The binder covers one face of a target helix and the loop leading into it, a surface with a hydrophobic middle and polar, charged edges. The target is a MazG nucleotide pyrophosphohydrolase domain, and the binder is a 63-residue, three-helix minibinder.

Target sequence: MITLNRLAKRCFEIALKRKKMTESTSPKAVVLAISSEWRELAEAGKERSNHIPSWSEREEEAADVIIATLTYLEKIGCNDIEQLLKDKVEFNSYRTK

Starting binder: RRSRRIREAVRDILRPIYDAYRRVARADGDPDSAERFRAWQLRTLRTLSDEDLRYLLRYEADR

Predicted structure:
Amino acid sequence: MITLNRLAKRCFEIALKRKKMTESTSPKAVVLAISSEWRELAEAGKERSNHIPSWSEREEEAADVIIATLTYLEKIGCNDIEQLLKDKVEFNSYRTK
Amino acid sequence: RRSRRIREAVRDILRPIYDAYRRVARADGDPDSAERFRAWQLRTLRTLSDEDLRYLLRYEADR
Repeated sequence: MITLNRLAKRCFEIALKRKKMTESTSPKAVVLAISSEWRELAEAGKERSNHIPSWSEREEEAADVIIATLTYLEKIGCNDIEQLLKDKVEFNSYRTK
Repeated sequence: RRSRRIREAVRDILRPIYDAYRRVARADGDPDSAERFRAWQLRTLRTLSDEDLRYLLRYEADR
């Protein structure tokens, strides 16, 4: 069973290996990359993904947003992504707006 | 000069993102948020190192 932090480390390692990212890449630049993936999701259709045909283009682009965000969390040193998500979901369950 | 050309290339990549945001913001009745988003994009772009700019160019090229 893979943890979210192990997945985030893998996302970050792939970015380094493919030369997309270096150790000195700033978190702000990664946020801009997330926005690029968001745009692809906003424009994605229901057709099959060319890269992972078991999934739709919309599912692929949503996964890309998640992957880029996990890379960001690893870059800024988030040490427990699962707990972060649990805490935020719980906070949201109490808000009235 | 090369730094300026790279920064402008990244600006070109950012514009379609702003355009998509603006369409969503307009549909949600909040067009002013799109202009604040654009201002943020451009402020952030001005702060990026050459290394950050190259990262973004590679990111878009290798997507």

Every structure and outcome here is computed, and none is measured.

At the start, binder helix 1 lies against target S35, S36, W38 and R39, helix 2 meets target K28, V31 and L32, and helix 3 runs from the target's loop past A29 and A33 to E37. Each step edits the parent sequence, the best design so far, and edits carry forward only where stated.

## Step 1

The modeled complex suggests that I17T, E51D, Y55F and E60D together loosen binding versus the parent sequence. Binder T17 gains a hydrogen bond to target R39, but D51 loses the one to target T22, and D60 the one to target S36. Aspartate, one carbon shorter than glutamate, may lack the reach.

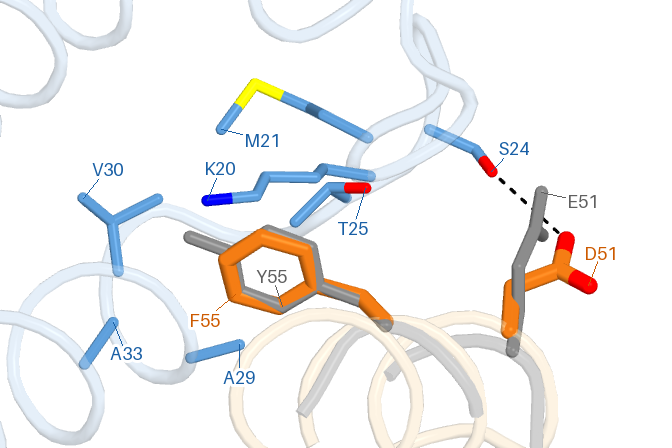
Y55F and E51D (old side chains gray, new orange) beside target M21, S24 and A29 (blue). In every panel, a dashed line is a polar contact in that particular model; the discussion ignores those that don't recur across predictions.

## Step 2

The binder bearing R23S, Y55F, R58K and Y59F is predicted to engage the target far less tightly than the parent sequence. It cannot be placed reliably, so its contacts are unknown. The edits remove the groups that formed a salt bridge with target E43 and a hydrogen bond with target E37.

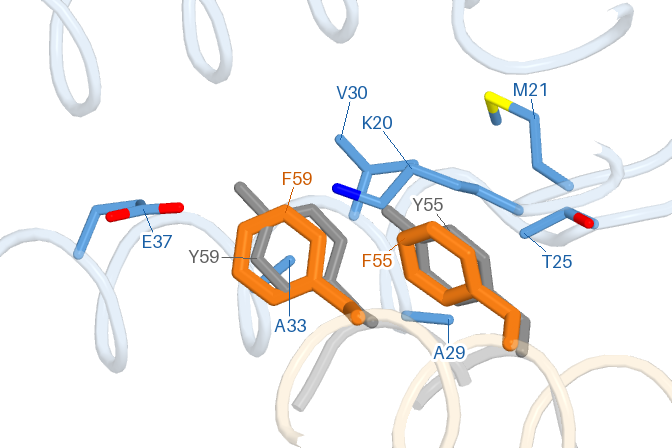
Y55F and Y59F beside target M21, A33 and E37.

## Step 3

Engineered into the parent sequence, R23N and L56F roughly preserve predicted binding. Binder F56 touches target L32 and A33, as leucine did. Binder N23 gives up the salt bridge to target E43, suggesting that this pairing is dispensable.

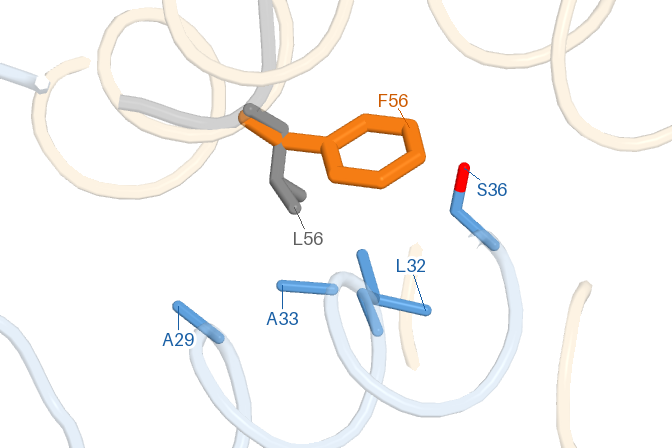
L56F beside target L32 and A33.

## Step 4

The computed interaction between the target and the Y21M, D62Y variant suffers. Binder M21 still meets target W38, and Y62 draws closer to target R18, but binder T44 leaves target L32. Methionine may be a poorer partner for tryptophan than an aromatic ring, though neither edit is tested alone.

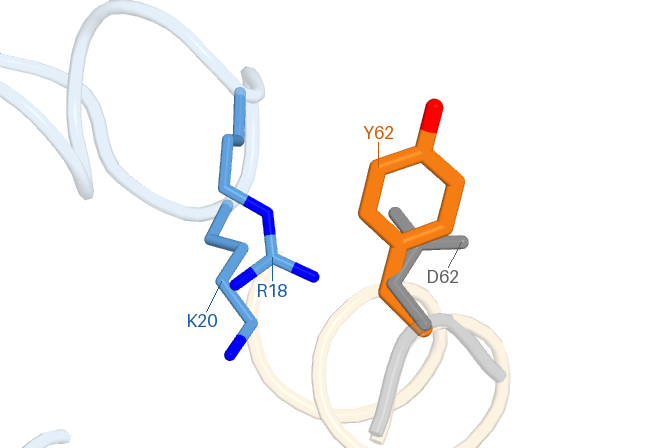
D62Y beside target R18 and K20.

## Step 5

Modeling suggests that P16Q, Y55R, Y59I and R63Y greatly loosen binding versus the parent sequence. No dependable arrangement emerges. Plausibly, arginine suits the nonpolar patch around target M21 and V30 poorly, while tyrosine cannot replace binder R63's salt bridges to target E37 and E40.

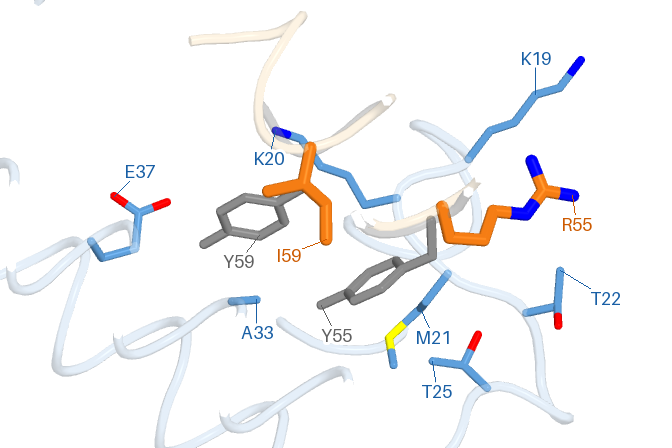
Y55R and Y59I beside target M21, A33 and E37.

## Step 6

The binder bearing P16I, Y21H, R58W and Y59K is expected to hold the target less tightly than the parent sequence. Its placement is uncertain. Replacing the tyrosines that rested against target W38, A33 and E37 may contribute.

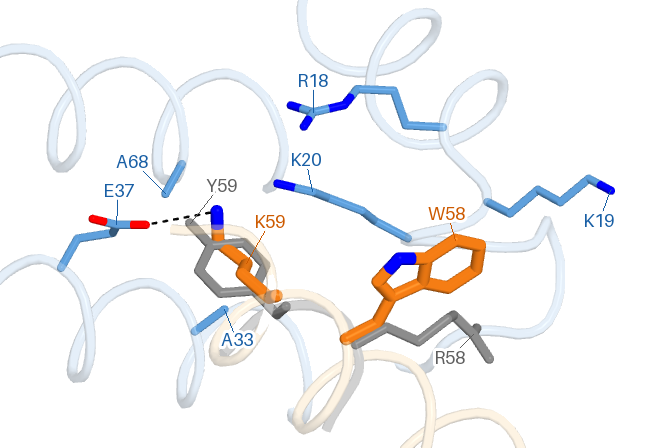
Y59K and R58W beside target K19, A33 and E37.

## Step 7

Built into the parent sequence, P16R, I17T, A20V and V24Q greatly tighten predicted binding, and all four carry forward. Binder V20 rests against target W38, R39 and E43, which alanine only grazed. Binder T17, branched like isoleucine but bearing a hydroxyl, touches target W38 and hydrogen-bonds to target R39. That arginine also gains a backbone hydrogen bond from binder I13 and a salt bridge with binder E60.

This network probably outweighs two apparent drawbacks: binder R16 puts positive charge near target R39, and Q24 loses valine's contact with target W38.

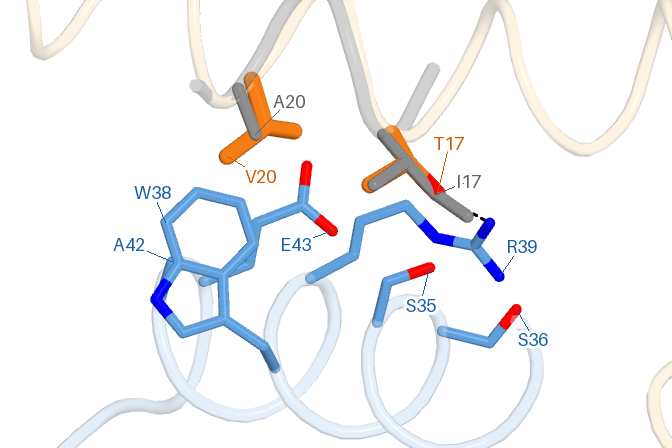
I17T and A20V beside target S35, W38, R39 and E43.

## Step 8

The target's modeled interaction with the R16K, T47V, Y55V, Y59F variant suffers badly. Binder V55 keeps target M21 and T25 but no longer spans K19, A29, V30 and A33, a likely cost of losing the ring. Without hydroxyls, binder V47 and F59 also forfeit hydrogen bonds to target K28 and E37.

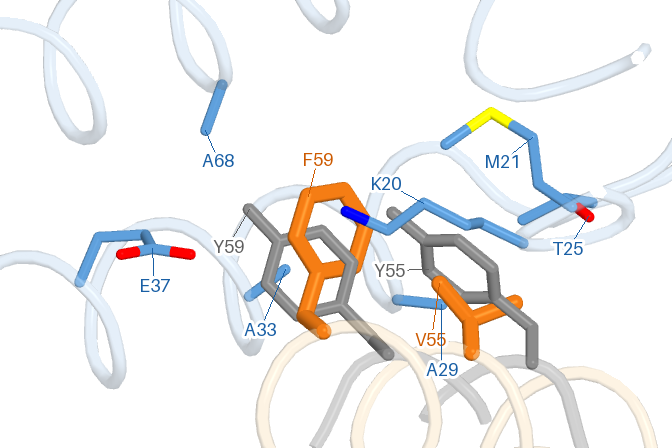
Y55V and Y59F beside target M21, T25, A33 and E37.

## Step 9

The modeled complex suggests that T17I with Y55F loosens binding versus the parent sequence. Binder F55 covers nearly the same patch as tyrosine, whereas target R39 loses its hydrogen bonds to binder positions 17 and 13. That points toward T17I without isolating it.

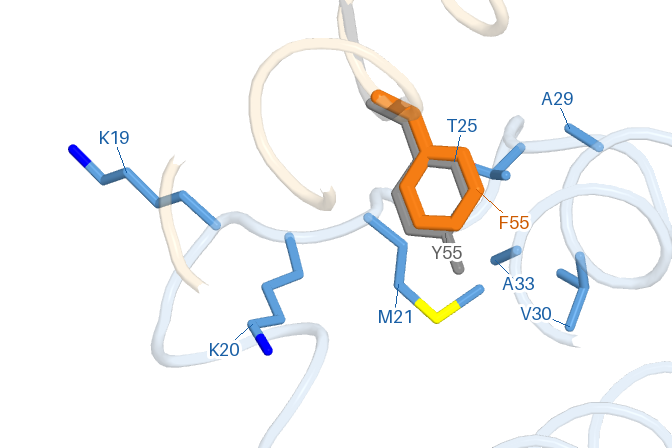
Y55F beside target M21, T25, V30 and A33.

## Step 10

The binder bearing T17E, V20L, Q24W and E51L is predicted to engage far less tightly than the parent sequence. With no trustworthy structure, explanations are tentative. Three larger side chains may crowd the area around target W38, and leucine cannot keep glutamate's hydrogen bonds to target T22 and S24.

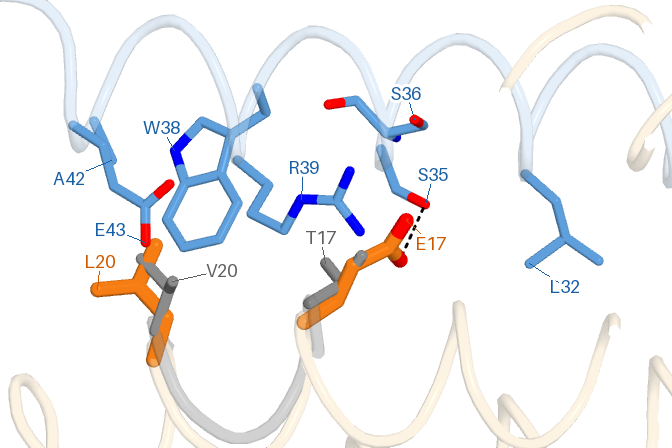
T17E and V20L beside target S35, W38 and R39.

## Step 11

Introduced into the parent sequence, I13Y, T47W, L48D and E51H sharply loosen predicted binding. Binder Y13 bonds to target S36, where isoleucine's backbone held target R39. Binder W47 and H51 lose hydrogen bonds to target K28, T22 and S24, and the charged D48 abandons target A29. These losses probably add up.

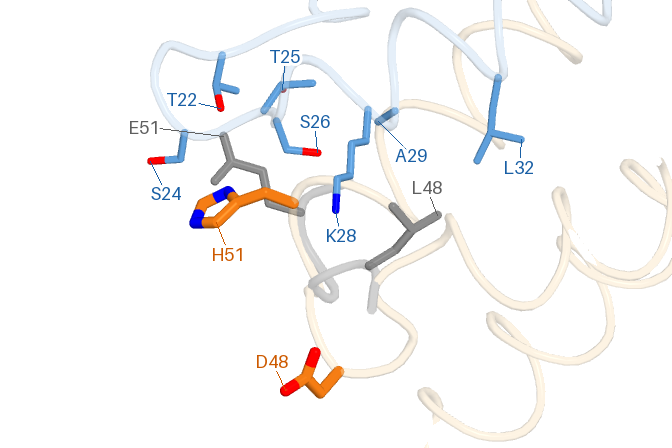
E51H and L48D beside target T22, S24 and A29.

## Step 12

The computed interaction between the target and the R16P, T17I variant suffers heavily. Both restored residues touch target R39, but its hydrogen bonds to binder positions 17 and 13 disappear, as does binder R23's salt bridge. The edits at positions 20 and 24 thus seem insufficient to sustain the gain of step 7.

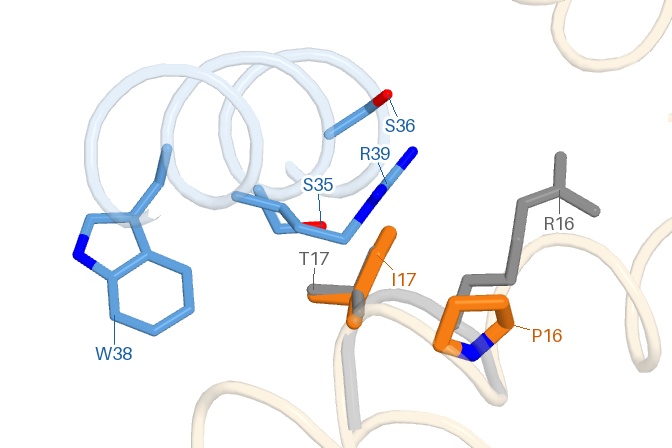
T17I and R16P beside target S35, W38 and R39.

## Step 13

Modeling suggests that T17I, R46A, E51D and Y55F loosen binding relative to the parent sequence. Binder position 46 has no lasting contact either way, and F55 keeps most of its patch. Likelier causes are the hydrogen bonds lost again at target R39 and the retreat of binder D51 from target T22 and S24.

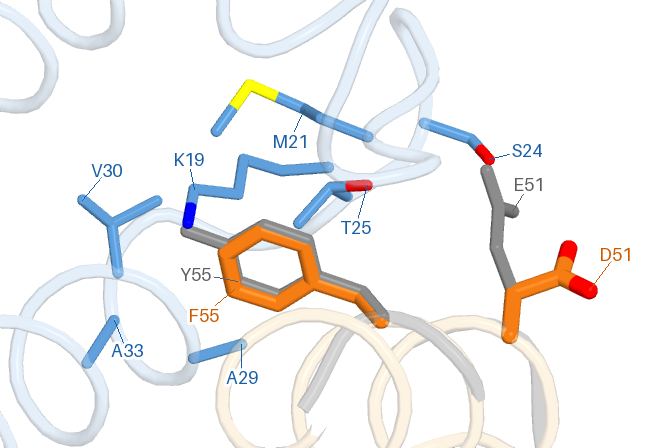
Y55F and E51D beside target M21, S24 and V30.

## Step 14

The binder bearing L14F, Y21F, R23A and L56D is expected to engage far less tightly than the parent sequence. Its position is unresolved. A reasonable suspect is L56D, which puts a charge where leucine covered the nonpolar target residues A29, L32 and A33; phenylalanine is tolerated there in step 3.

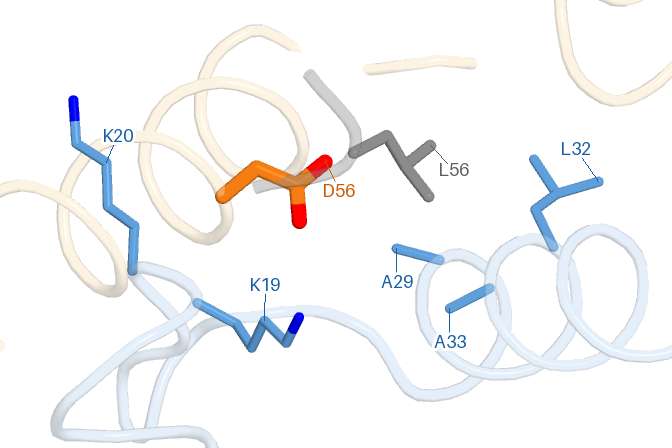
L56D, overlaid on the parent sequence's pose, beside target A29, L32 and A33.

## Step 15

Engineered into the parent sequence, T17E, R23H, E51N and R63K greatly loosen predicted binding. Binder E17 hydrogen-bonds to target S35 and S36 instead of R39, and leaves target W38. Binder H23 and K63 lose salt bridges to target E43 and E37, while N51 adds a hydrogen bond to target T25. New polar contacts apparently need not compensate for those they displace.

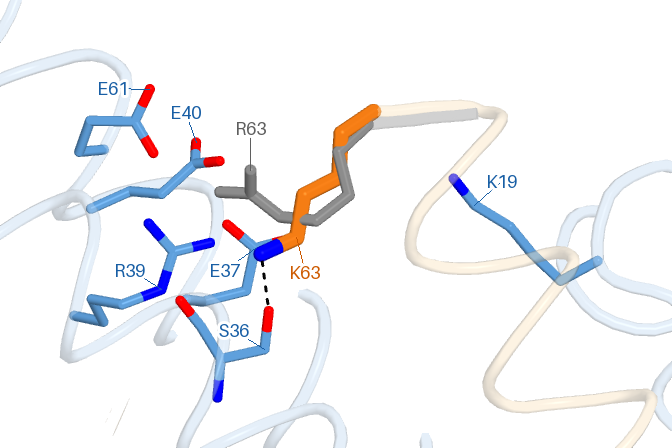
R63K beside target S36, E37 and E40.

## Step 16

The target's modeled interaction with the R4A, I6R, R16P, E51D variant is essentially unaffected. Binder positions 4 and 6 make no lasting contact, P16 still touches target R39, and D51 keeps target S24 while losing T22. Binder I13's hydrogen bond and R23's salt bridge vanish, as in step 12, but T17 stays, which suggests that threonine is the important difference.

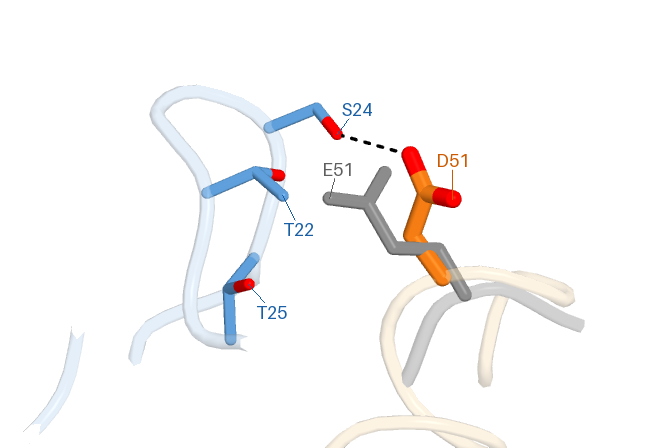
E51D beside target T22, S24 and T25.

## Step 17

The modeled complex suggests that D28R and D32E tighten binding versus the parent sequence, and both carry forward. Neither position holds a target contact before or after, and binder T47 loses its hydrogen bond to target K28. The contacts do not explain this gain.

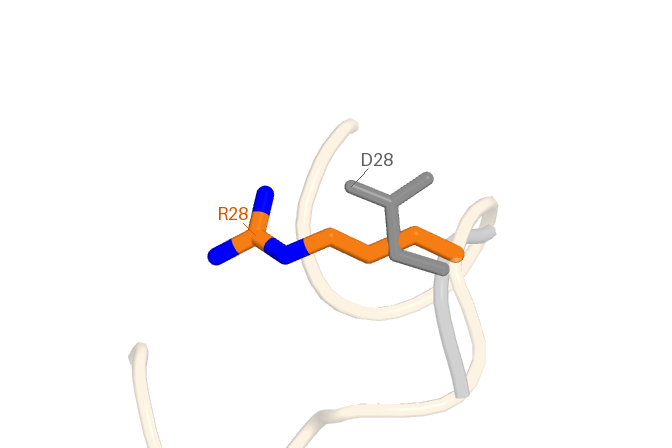
D28R, with no target residue near enough to draw.

## Step 18

The binder bearing I13F, L48F, D52N and R58W is predicted to engage far less tightly than the parent sequence. Binder F48 adds contact with target K28 and L32, but binder T44 and L56 lose contacts nearby, perhaps through crowding. Binder N52 hydrogen-bonds to the backbone of target S26 but no longer its side chain, and W58 drops the bond to target R18's backbone.

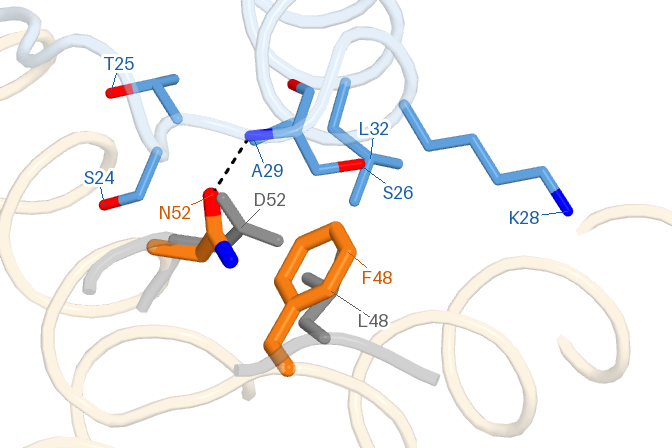
D52N and L48F beside target S26, K28, A29 and L32.

## Step 19

Placed in the parent sequence, Y55F and Y59H roughly preserve predicted binding and are not kept. Binder F55 retains the nonpolar patch, while H59 maintains the hydrogen bond to target E37 and adds one to target K20. Each ring seems to cover the main job of the tyrosine it replaces.

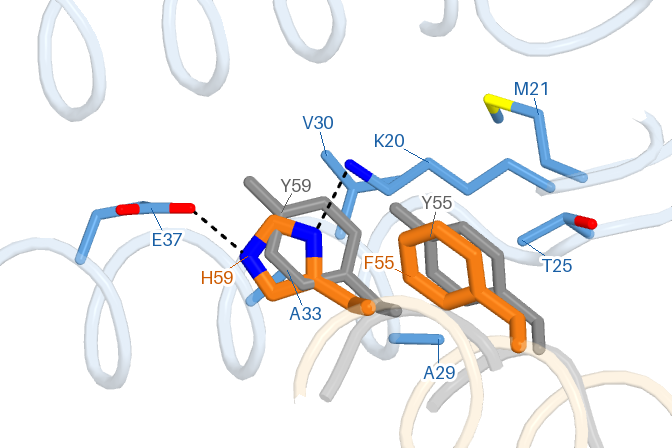
Y55F and Y59H beside target K20, M21, A33 and E37.

## What the target favors

The best design comes from step 17. It carries P16R, I17T, A20V, V24Q, D28R and D32E, and is predicted to bind far better than the start, with a confidently modeled interface.

Final binder: RRSRRIREAVRDILRRTYDVYRRQARARGDPESAERFRAWQLRTLRTLSDEDLRYLLRYEADR

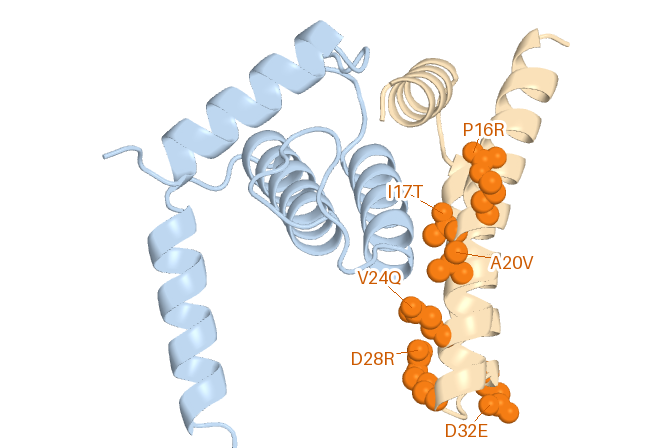
The final complex, with the target pale blue, the binder pale orange and side chains changed from the start as orange spheres.

Because edits come in groups, preferences at single positions are inferences. Around target W38 and R39, the predictions favor threonine at binder position 17, a compact valine at 20 and tyrosine at 21. Across target A29, L32 and A33, they favor the nonpolar cover of binder L14, W40, L48 and L56, with an aromatic ring at 55 reaching target M21 and V30.

At the edges, they favor hydrogen-bonding groups at binder 51 and 52 for the target's loop, a ring at 59 that can bond to target E37, and arginine at 63 for target E37 and E40. Binder R28 and E32 help as a pair for unclear reasons, while positions 16 and 23 appear more forgiving.

The predictions disfavor variants that put isoleucine or glutamate at binder 17, charge at 48, 55 or 56, or a small side chain at 55, and those that strip several polar contacts from helix 3 at once.